# Exploring a minibinder against thiamine diphosphokinase

The target is thiamine diphosphokinase from Bacillaceae.

Target sequence: MTRVGIVGNGPKEQLPNLLTYQEEVDFWIGADRGALYLAEQGITIDIALGDFDSVTESEYAIIEKHAELFDKHPVMKNQTDLEIAIETGKKKEASEFYLFGATGGRLDHALMNLQLLYPLLQQGKRAVILDKGNRIEMLKPGSYSVEEEGYSYISFLAFTPVAAGLTLTGFVYPLENKTIHWGSSLCISNELSQKKGTFSFSKGILILVKSYDAV

Starting minibinder: NSEFTDEELQYFRQWIEFMAKLGPSPFSAALLFILFKIYKDDPEIVKIFYEALADHPELLEQIEELANQ

Folding the sequences together gives this model.
Amino acid sequence: MTRVGIVGNGPKEQLPNLLTYQEEVDFWIGADRGALYLAEQGITIDIALGDFDSVTESEYAIIEKHAELFDKHPVMKNQTDLEIAIETGKKKEASEFYLFGATGGRLDHALMNLQLLYPLLQQGKRAVILDKGNRIEMLKPGSYSVEEEGYSYISFLAFTPVAAGLTLTGFVYPLENKTIHWGSSLCISNELSQKKGTFSFSKGILILVKSYDAV
Amino acid sequence: NSEFTDEELQYFRQWIEFMAKLGPSPFSAALLFILFKIYKDDPEIVKIFYEALADHPELLEQIEELANQ
Repeated sequence: MTRVGIVGNGPKEQLPNLLTYQEEVDFWIGADRGALYLAEQGITIDIALGDFDSVTESEYAIIEKHAELFDKHPVMKNQTDLEIAIETGKKKEASEFYLFGATGGRLDHALMNLQLLYPLLQQGKRAVILDKGNRIEMLKPGSYSVEEEGYSYISFLAFTPVAAGLTLTGFVYPLENKTIHWGSSLCISNELSQKKGTFSFSKGILILVKSYDAV
Repeated sequence: NSEFTDEELQYFRQWIEFMAKLGPSPFSAALLFILFKIYKDDPEIVKIFYEALADHPELLEQIEELANQ
């Protein structure tokens, strides 16, 4: 079961410390400038992919020193570099996807990247988007346990127009069988009242965000 | 024949109509396409979907392009 880390070309200043995830990632893919970000932190890149049209010659040399494989491809494909990296991870039979450098830039790109969590969820993969202050995942109906994992806030947002049956136990603001709607702030910035909490819901798709105030 | 109540379906209608008002954009087309993929087997949601998009042929074209990828 391979756990893949993918670093995209989002702003460098919005990345978390990638070294803290080395114990959780078996295989690193760097997409475009994401490959440079991995190299700059001294992380061996298993595959560097993209057209690399936004890197300088000296930056390319740095990537080359840290990459085991290159997959240079034209920018005119039907897929983004992040999508290609996800497909590469699937070919390695990855079951878990850690997506970095997917937020913080153009808003339309970040929103498009967020929706990539849905096909992975549909295919039974675990996927998370990570940036400097956020851990974002998409969930289908079910029952879950949750820990703070060093974050301050836990937020639930409806990805679909309705998410029904939301029950939160072990939270500062508990809920029982509550329906939330797209655009609702009802379940934003909750906190655990104990070490572990539980939640469940019966209909819809939720986005779970763990966050803290990052500078 | 829907997993959602009439009240819940009303939120689906409001959401789809809101996204349709945004007009053709990568954001609204992508979200509408994902919603359609999630609930394509729910006849009430499919009905609402086509009713709300009847007056938005450019947006419908964008969703169909995404479905063919």

All structures and outcomes here are computed by a structural model, so they are plausible predictions that no experiment has checked.

## E3Q, F4Y and I38W

What happens when the binder takes on E3Q, F4Y and I38W? It ranks far worse than the start, which remains the current lead.

In the binder's opening loop, E3 makes a backbone hydrogen bond to target K203, while F4 rests against target V162 and K203. On helix 2, I38 meets target Y118. Tryptophan may be too bulky there, but the model cannot place this variant reliably, so the cause is uncertain.

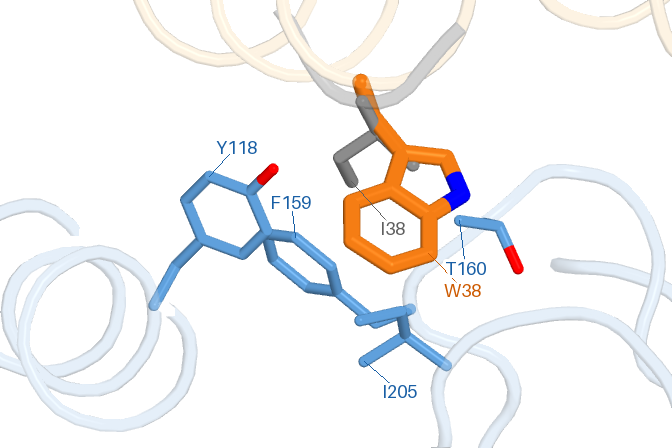
I38W near target Y118, F159, T160 and I205, with the old side chain gray, the new one orange and target residues blue. The close-ups each come from a single predicted structure, whose polar contacts are dashed; the description keeps to bonds found in a majority of the models.

## E3I, F27Y and Y39D

How do E3I, F27Y and Y39D fare? The modelled interaction gets much weaker, and the mutations are dropped.

On helix 2, F27 touches target L111 and Y39 touches target T160. The first gains only a hydroxyl, while the second trades its ring for a short, charged group. That looks like the harsher change, though no dependable complex emerges to confirm it.

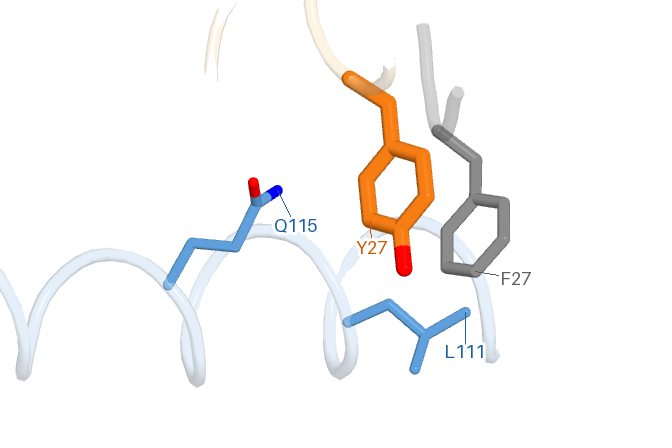
F27Y beside target L111 and Q115.

## E3K, F27I and L31M

What about E3K, F27I and L31M? This step ranks worse and is set aside.

E3K puts a positive charge near target K203, F27I removes the ring beside target L111, and L31M makes the helix 2 contact with target F159 more flexible. With the binder's position unresolved, none can be singled out.

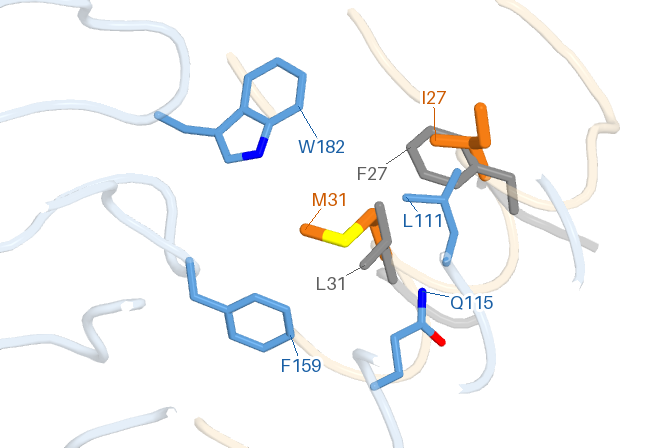
L31M and F27I with target L111, Q115, F159 and W182.

## F12W, I34M and L35H

Do F12W on helix 1 and I34M and L35H on helix 2 make a difference? Together they are predicted to be roughly neutral, so the current lead stands.

Binder residue 12 shifts from target P161 and V162 to T160 and P161. M34 keeps target Q115 and Y118 but loses F159. H35 leaves target P161, lies against F159 and T160, and hydrogen bonds to the F159 backbone. Binder M19 also loses touch with target W182. The gains and losses appear to cancel.

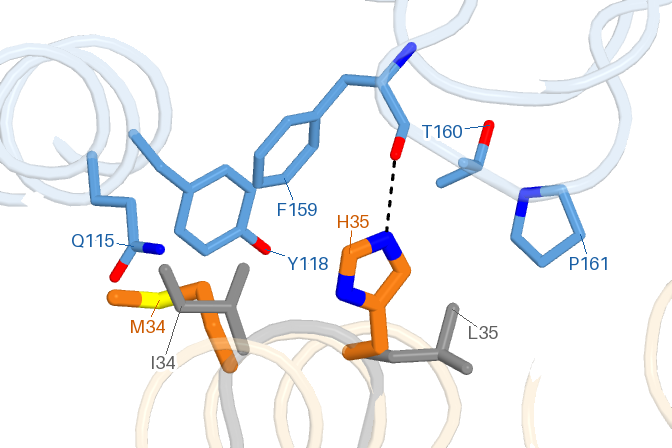
I34M and L35H among target Q115, Y118, F159, T160 and P161.

## E8D, L31F and L35A

Where do E8D, L31F and L35A take the design? It falls far down the ranking, and they are discarded.

E8, on helix 1, touches target V162 and forms a salt bridge with K203, which the shorter aspartate may struggle to reach. Phenylalanine could crowd target F159, and alanine offers little to P161. These remain guesses, as no trustworthy arrangement is found.

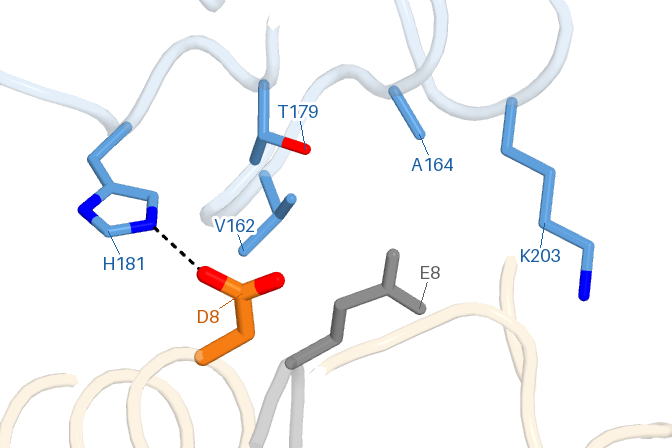
E8D near target V162, H181 and K203.

## E8P, M19W and L31Y

What follows from E8P, M19W and L31Y? They are predicted to be strongly deleterious and are not kept.

Proline cannot form the salt bridge to target K203 and tends to disrupt helices. M19W, on helix 1, adds bulk beside target W182, and L31Y does so beside F159. Any of these might explain why the binder finds no clear seat.

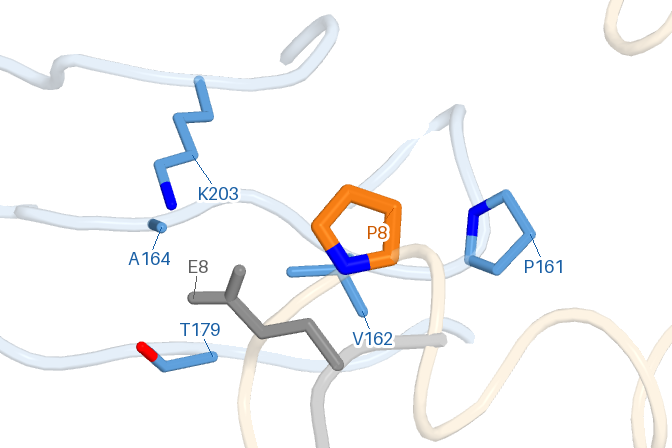
E8P, laid onto the earlier design's pose, with target P161, V162 and K203.

## F4Q, F27V and K37H

How does the binder respond to F4Q, F27V and K37H? It ranks much worse, leaving the current lead unchanged.

Two aromatic rings go, one against target V162 and K203, the other against L111. K37, on helix 2, has no stable target contact to lose. The lost hydrophobic surface is the likelier culprit, although the variant's own contacts cannot be read with confidence.

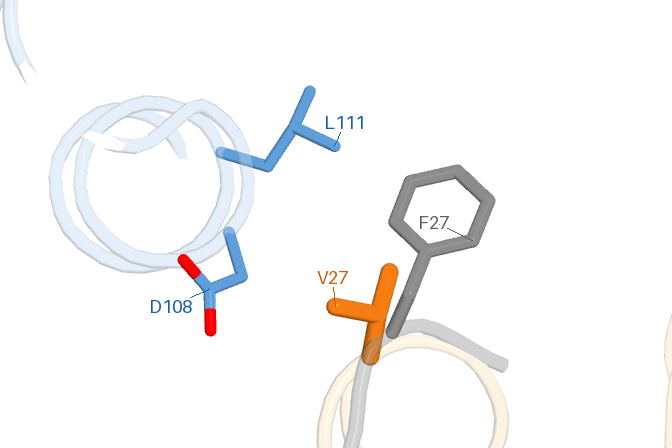
F27V near target D108 and L111.

## F12E, F18I and A30L

What do F12E, F18I and A30L do? The predicted interaction weakens sharply, so none carries forward.

Glutamate brings a charge to the nonpolar target pair P161 and V162. F18I takes a helix 1 ring away from target W182, and A30L enlarges a small helix 2 residue facing target M112. Each could hurt, and the uncertain structure cannot separate them.

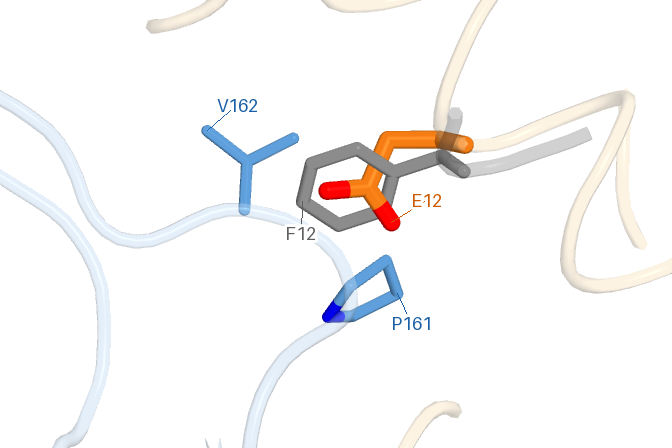
F12E next to target P161 and V162.

## E8D, A30I and I38V

And E8D with A30I and I38V? This combination ranks far worse and is left behind.

The binder again has no convincing placement. Isoleucine may crowd target M112, and valine has less reach toward Y118. Both designs carrying E8D do poorly, which hints that the bridge to target K203 needs glutamate's length, but each has other mutations too.

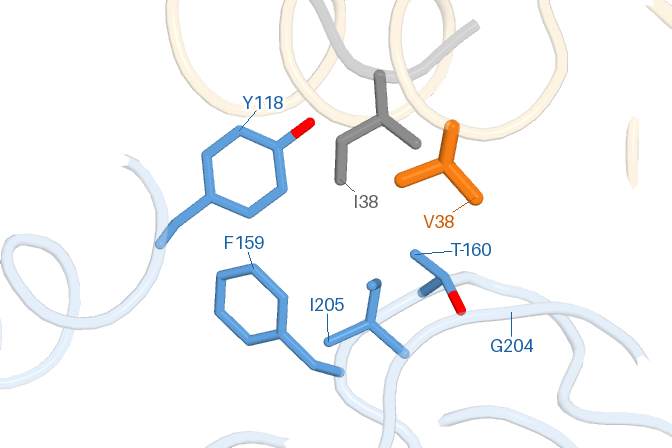
I38V among target Y118, F159, T160 and I205.

## E8Y, F12T and F27R

What is the effect of E8Y, F12T and F27R? The model predicts a heavily deleterious one, and the start is still the current lead.

The acid paired with target K203 disappears, the ring over P161 and V162 shrinks to a small polar group, and a charge arrives beside L111. All seem poor chemical matches, though there is no reliable geometry to check.

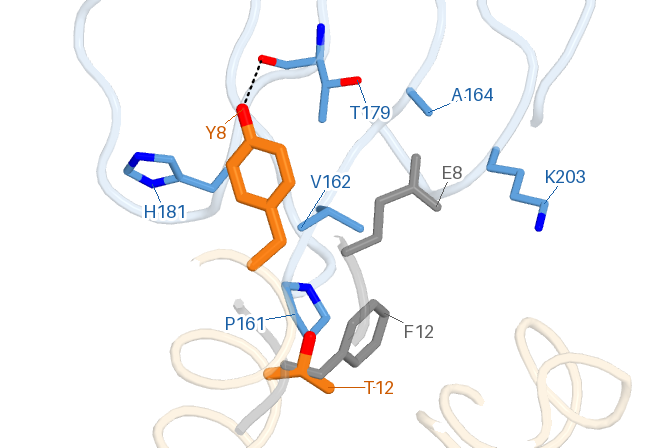
E8Y and F12T near target P161, V162, H181 and K203.

## F27Y, A30N and L31M

How do F27Y, A30N and L31M work together on helix 2? The design ranks better and becomes the current lead.

All three converge on target Q115. Y27 keeps L111 and adds M112 and Q115. Residue 30 moves from M112 to Q115, where asparagine forms a hydrogen bond, a natural pairing of amides. M31 retains F159 and also reaches Q115.

This fuller engagement probably explains the gain. F27Y and L31M each appeared earlier in a worse design, a reminder that a group's outcome is no verdict on each member.

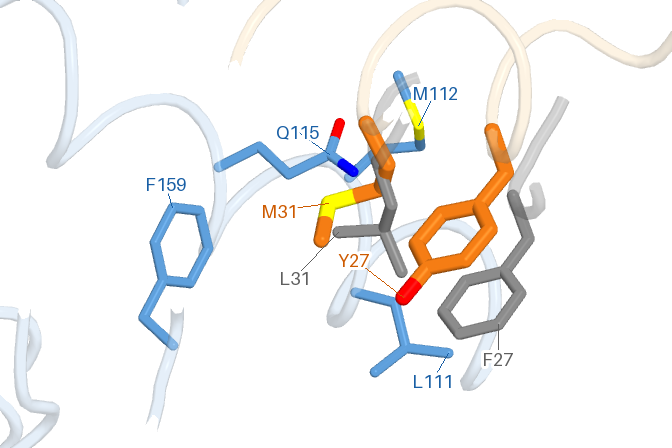
F27Y and L31M with target L111, M112, Q115 and F159.

## E3Q, I34A and Y39F

What comes of adding E3Q, I34A and Y39F? The modelled interaction becomes far weaker, and the current lead is retained.

Binder I34 lies against target Q115, Y118 and F159, so alanine may leave a hollow there. Y39F removes a hydroxyl near target T160, and E3Q removes a charge near K203. The complex is too uncertain to apportion blame.

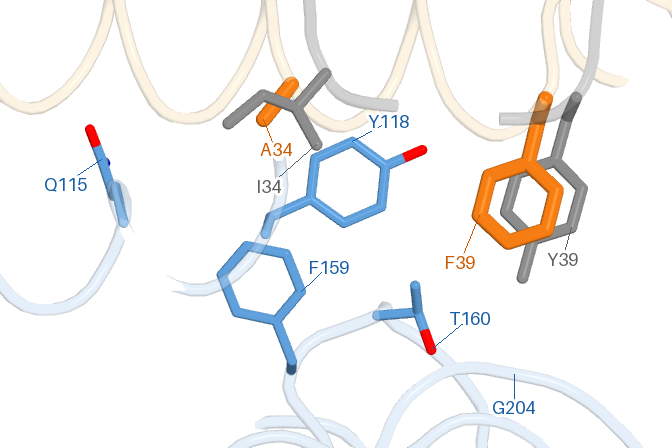
I34A and Y39F among target Q115, Y118, F159, T160 and G204.

## L35V, K37D and I38L

What do L35V, K37D and I38L bring to helix 2? They are predicted to be beneficial, and all enter the current lead.

V35 maintains the contact with target P161. Where K37 only grazed target Q122, D37 hydrogen bonds to Y118, whose hydroxyl suits a carboxylate. I38 touched target Y118 and I205, and L38 keeps just I205. The binder's unchanged Y39 trades its T160 contact for a hydrogen bond to the target's G204 backbone. The new polar bonds plausibly outweigh the lost packing.

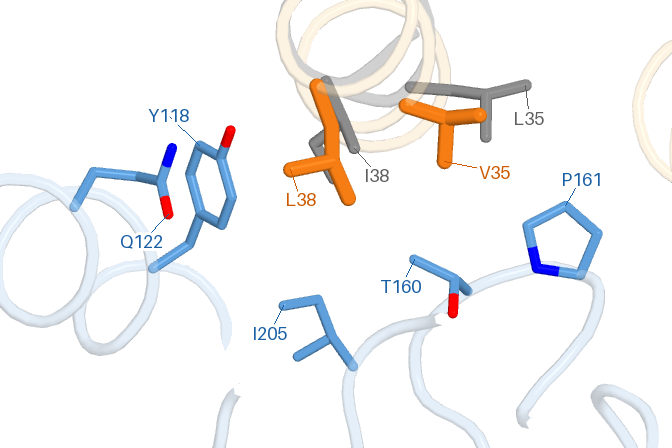
I38L and L35V with target Y118, T160, P161 and I205.

## E3I, Y11A and F12H

How does the design do with E3I in the loop and Y11A and F12H on helix 1? It ranks better, taking over as the current lead.

I3 preserves the hydrogen bond to target K203, which uses the binder's backbone. Y11 lay against target V162 and H181, whereas A11 merely brushes them and P161. H12 keeps P161 but gives up V162, and binder E8 loses V162 too. The interface gets sparser, so the contacts do not explain the improvement.

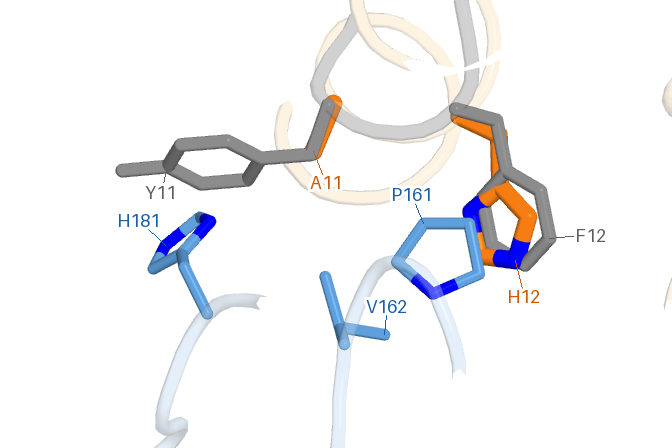
Y11A and F12H beside target P161, V162 and H181.

## F18V, D37R and Y39K

What happens with F18V, D37R and Y39K? The ranking drops steeply, and they are not adopted.

Valine offers target W182 less surface than a ring. The other mutations put long, positive side chains in place of the residues bonded to target Y118 and G204. Losing those bonds could be costly, but the model settles on no clear complex.

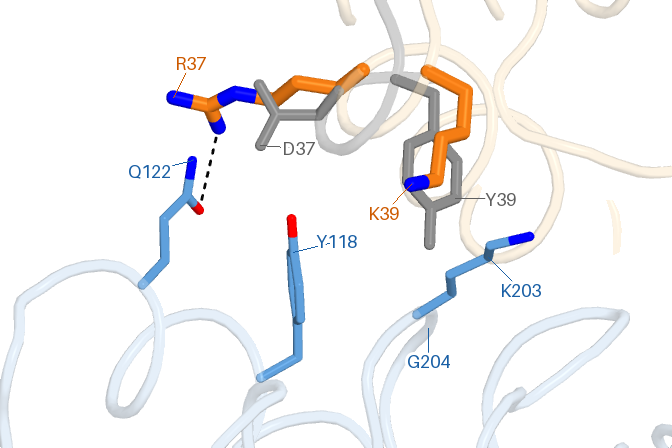
D37R and Y39K near target Y118, Q122, K203 and G204.

## F4T, I34M and L38M

How do F4T, I34M and L38M compare with the current lead? The modelled interaction is much weaker, so they are dropped.

T4 loses target V162 and scarcely reaches K203. The methionines touch more: M34 adds target Q115 to Y118 and F159, and M38 adds Y118 and T160 to I205. Yet binder N30 stops packing against Q115, and the hydrogen bonds from D37 to Y118 and from Y39 to G204 vanish. The extra packing seems a poor trade for these losses and the missing ring.

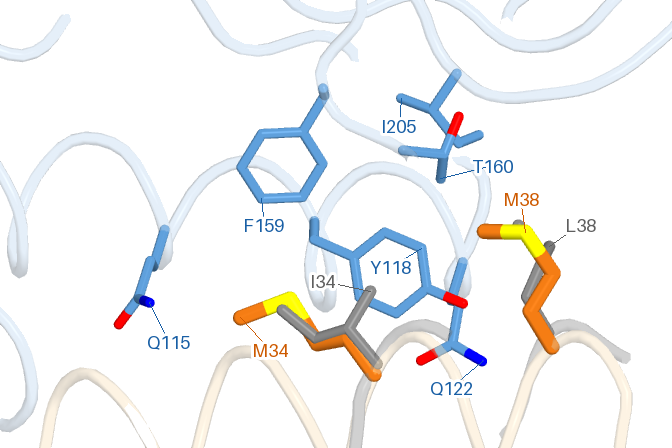
I34M and L38M among target Q115, Y118, F159, T160 and I205.

## The best design and what this target wants

The best design carries E3I, Y11A, F12H, F27Y, A30N, L31M, L35V, K37D and I38L. It ranks far better than the start, and its interface is predicted with confidence.

Final sequence: NSIFTDEELQAHRQWIEFMAKLGPSPYSANMLFIVFDLYKDDPEIVKIFYEALADHPELLEQIEELANQ

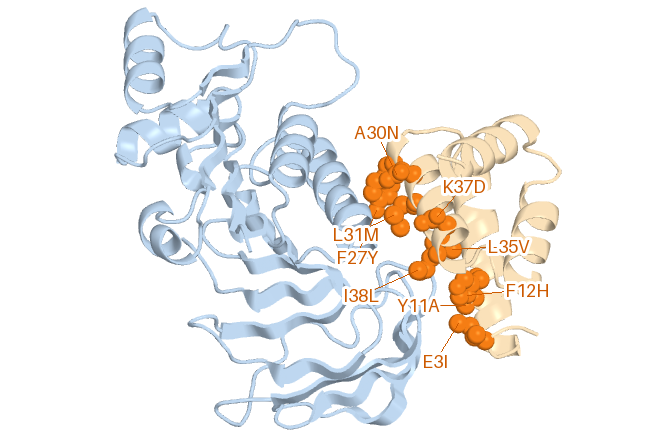
The whole final complex, with the target pale blue, the binder pale orange and side chains that differ from the start as orange spheres.

Mutations always came in groups, so preferences at single positions are inferences. On helix 2, the predictions favor surrounding target Q115 with an aromatic at 27 that also covers L111 and M112, an amide at 30, and a flexible nonpolar residue at 31 that also meets F159. They favor medium-sized hydrophobic residues at 34 (against target Y118 and F159), 35 (P161) and 38 (I205). Beside these, D37 and Y39 supply hydrogen bonds to target Y118 and the G204 backbone.

In the loop and helix 1, the favored design holds target K203 through the backbone of residue 3, the F4 ring and the E8 salt bridge. Binder W15, F18 and M19 cover target W182, while H12 and W15 rest on P161. Position 11 can be small.

The predictions argue against replacing E8, removing the rings at 4, 18, 27 or 39, and trimming 34 to alanine. Designs with large hydrophobics at 30 or aromatics at 31 also rank poorly. Above all, avoid adding packing at the expense of the hydrogen bonds along helix 2.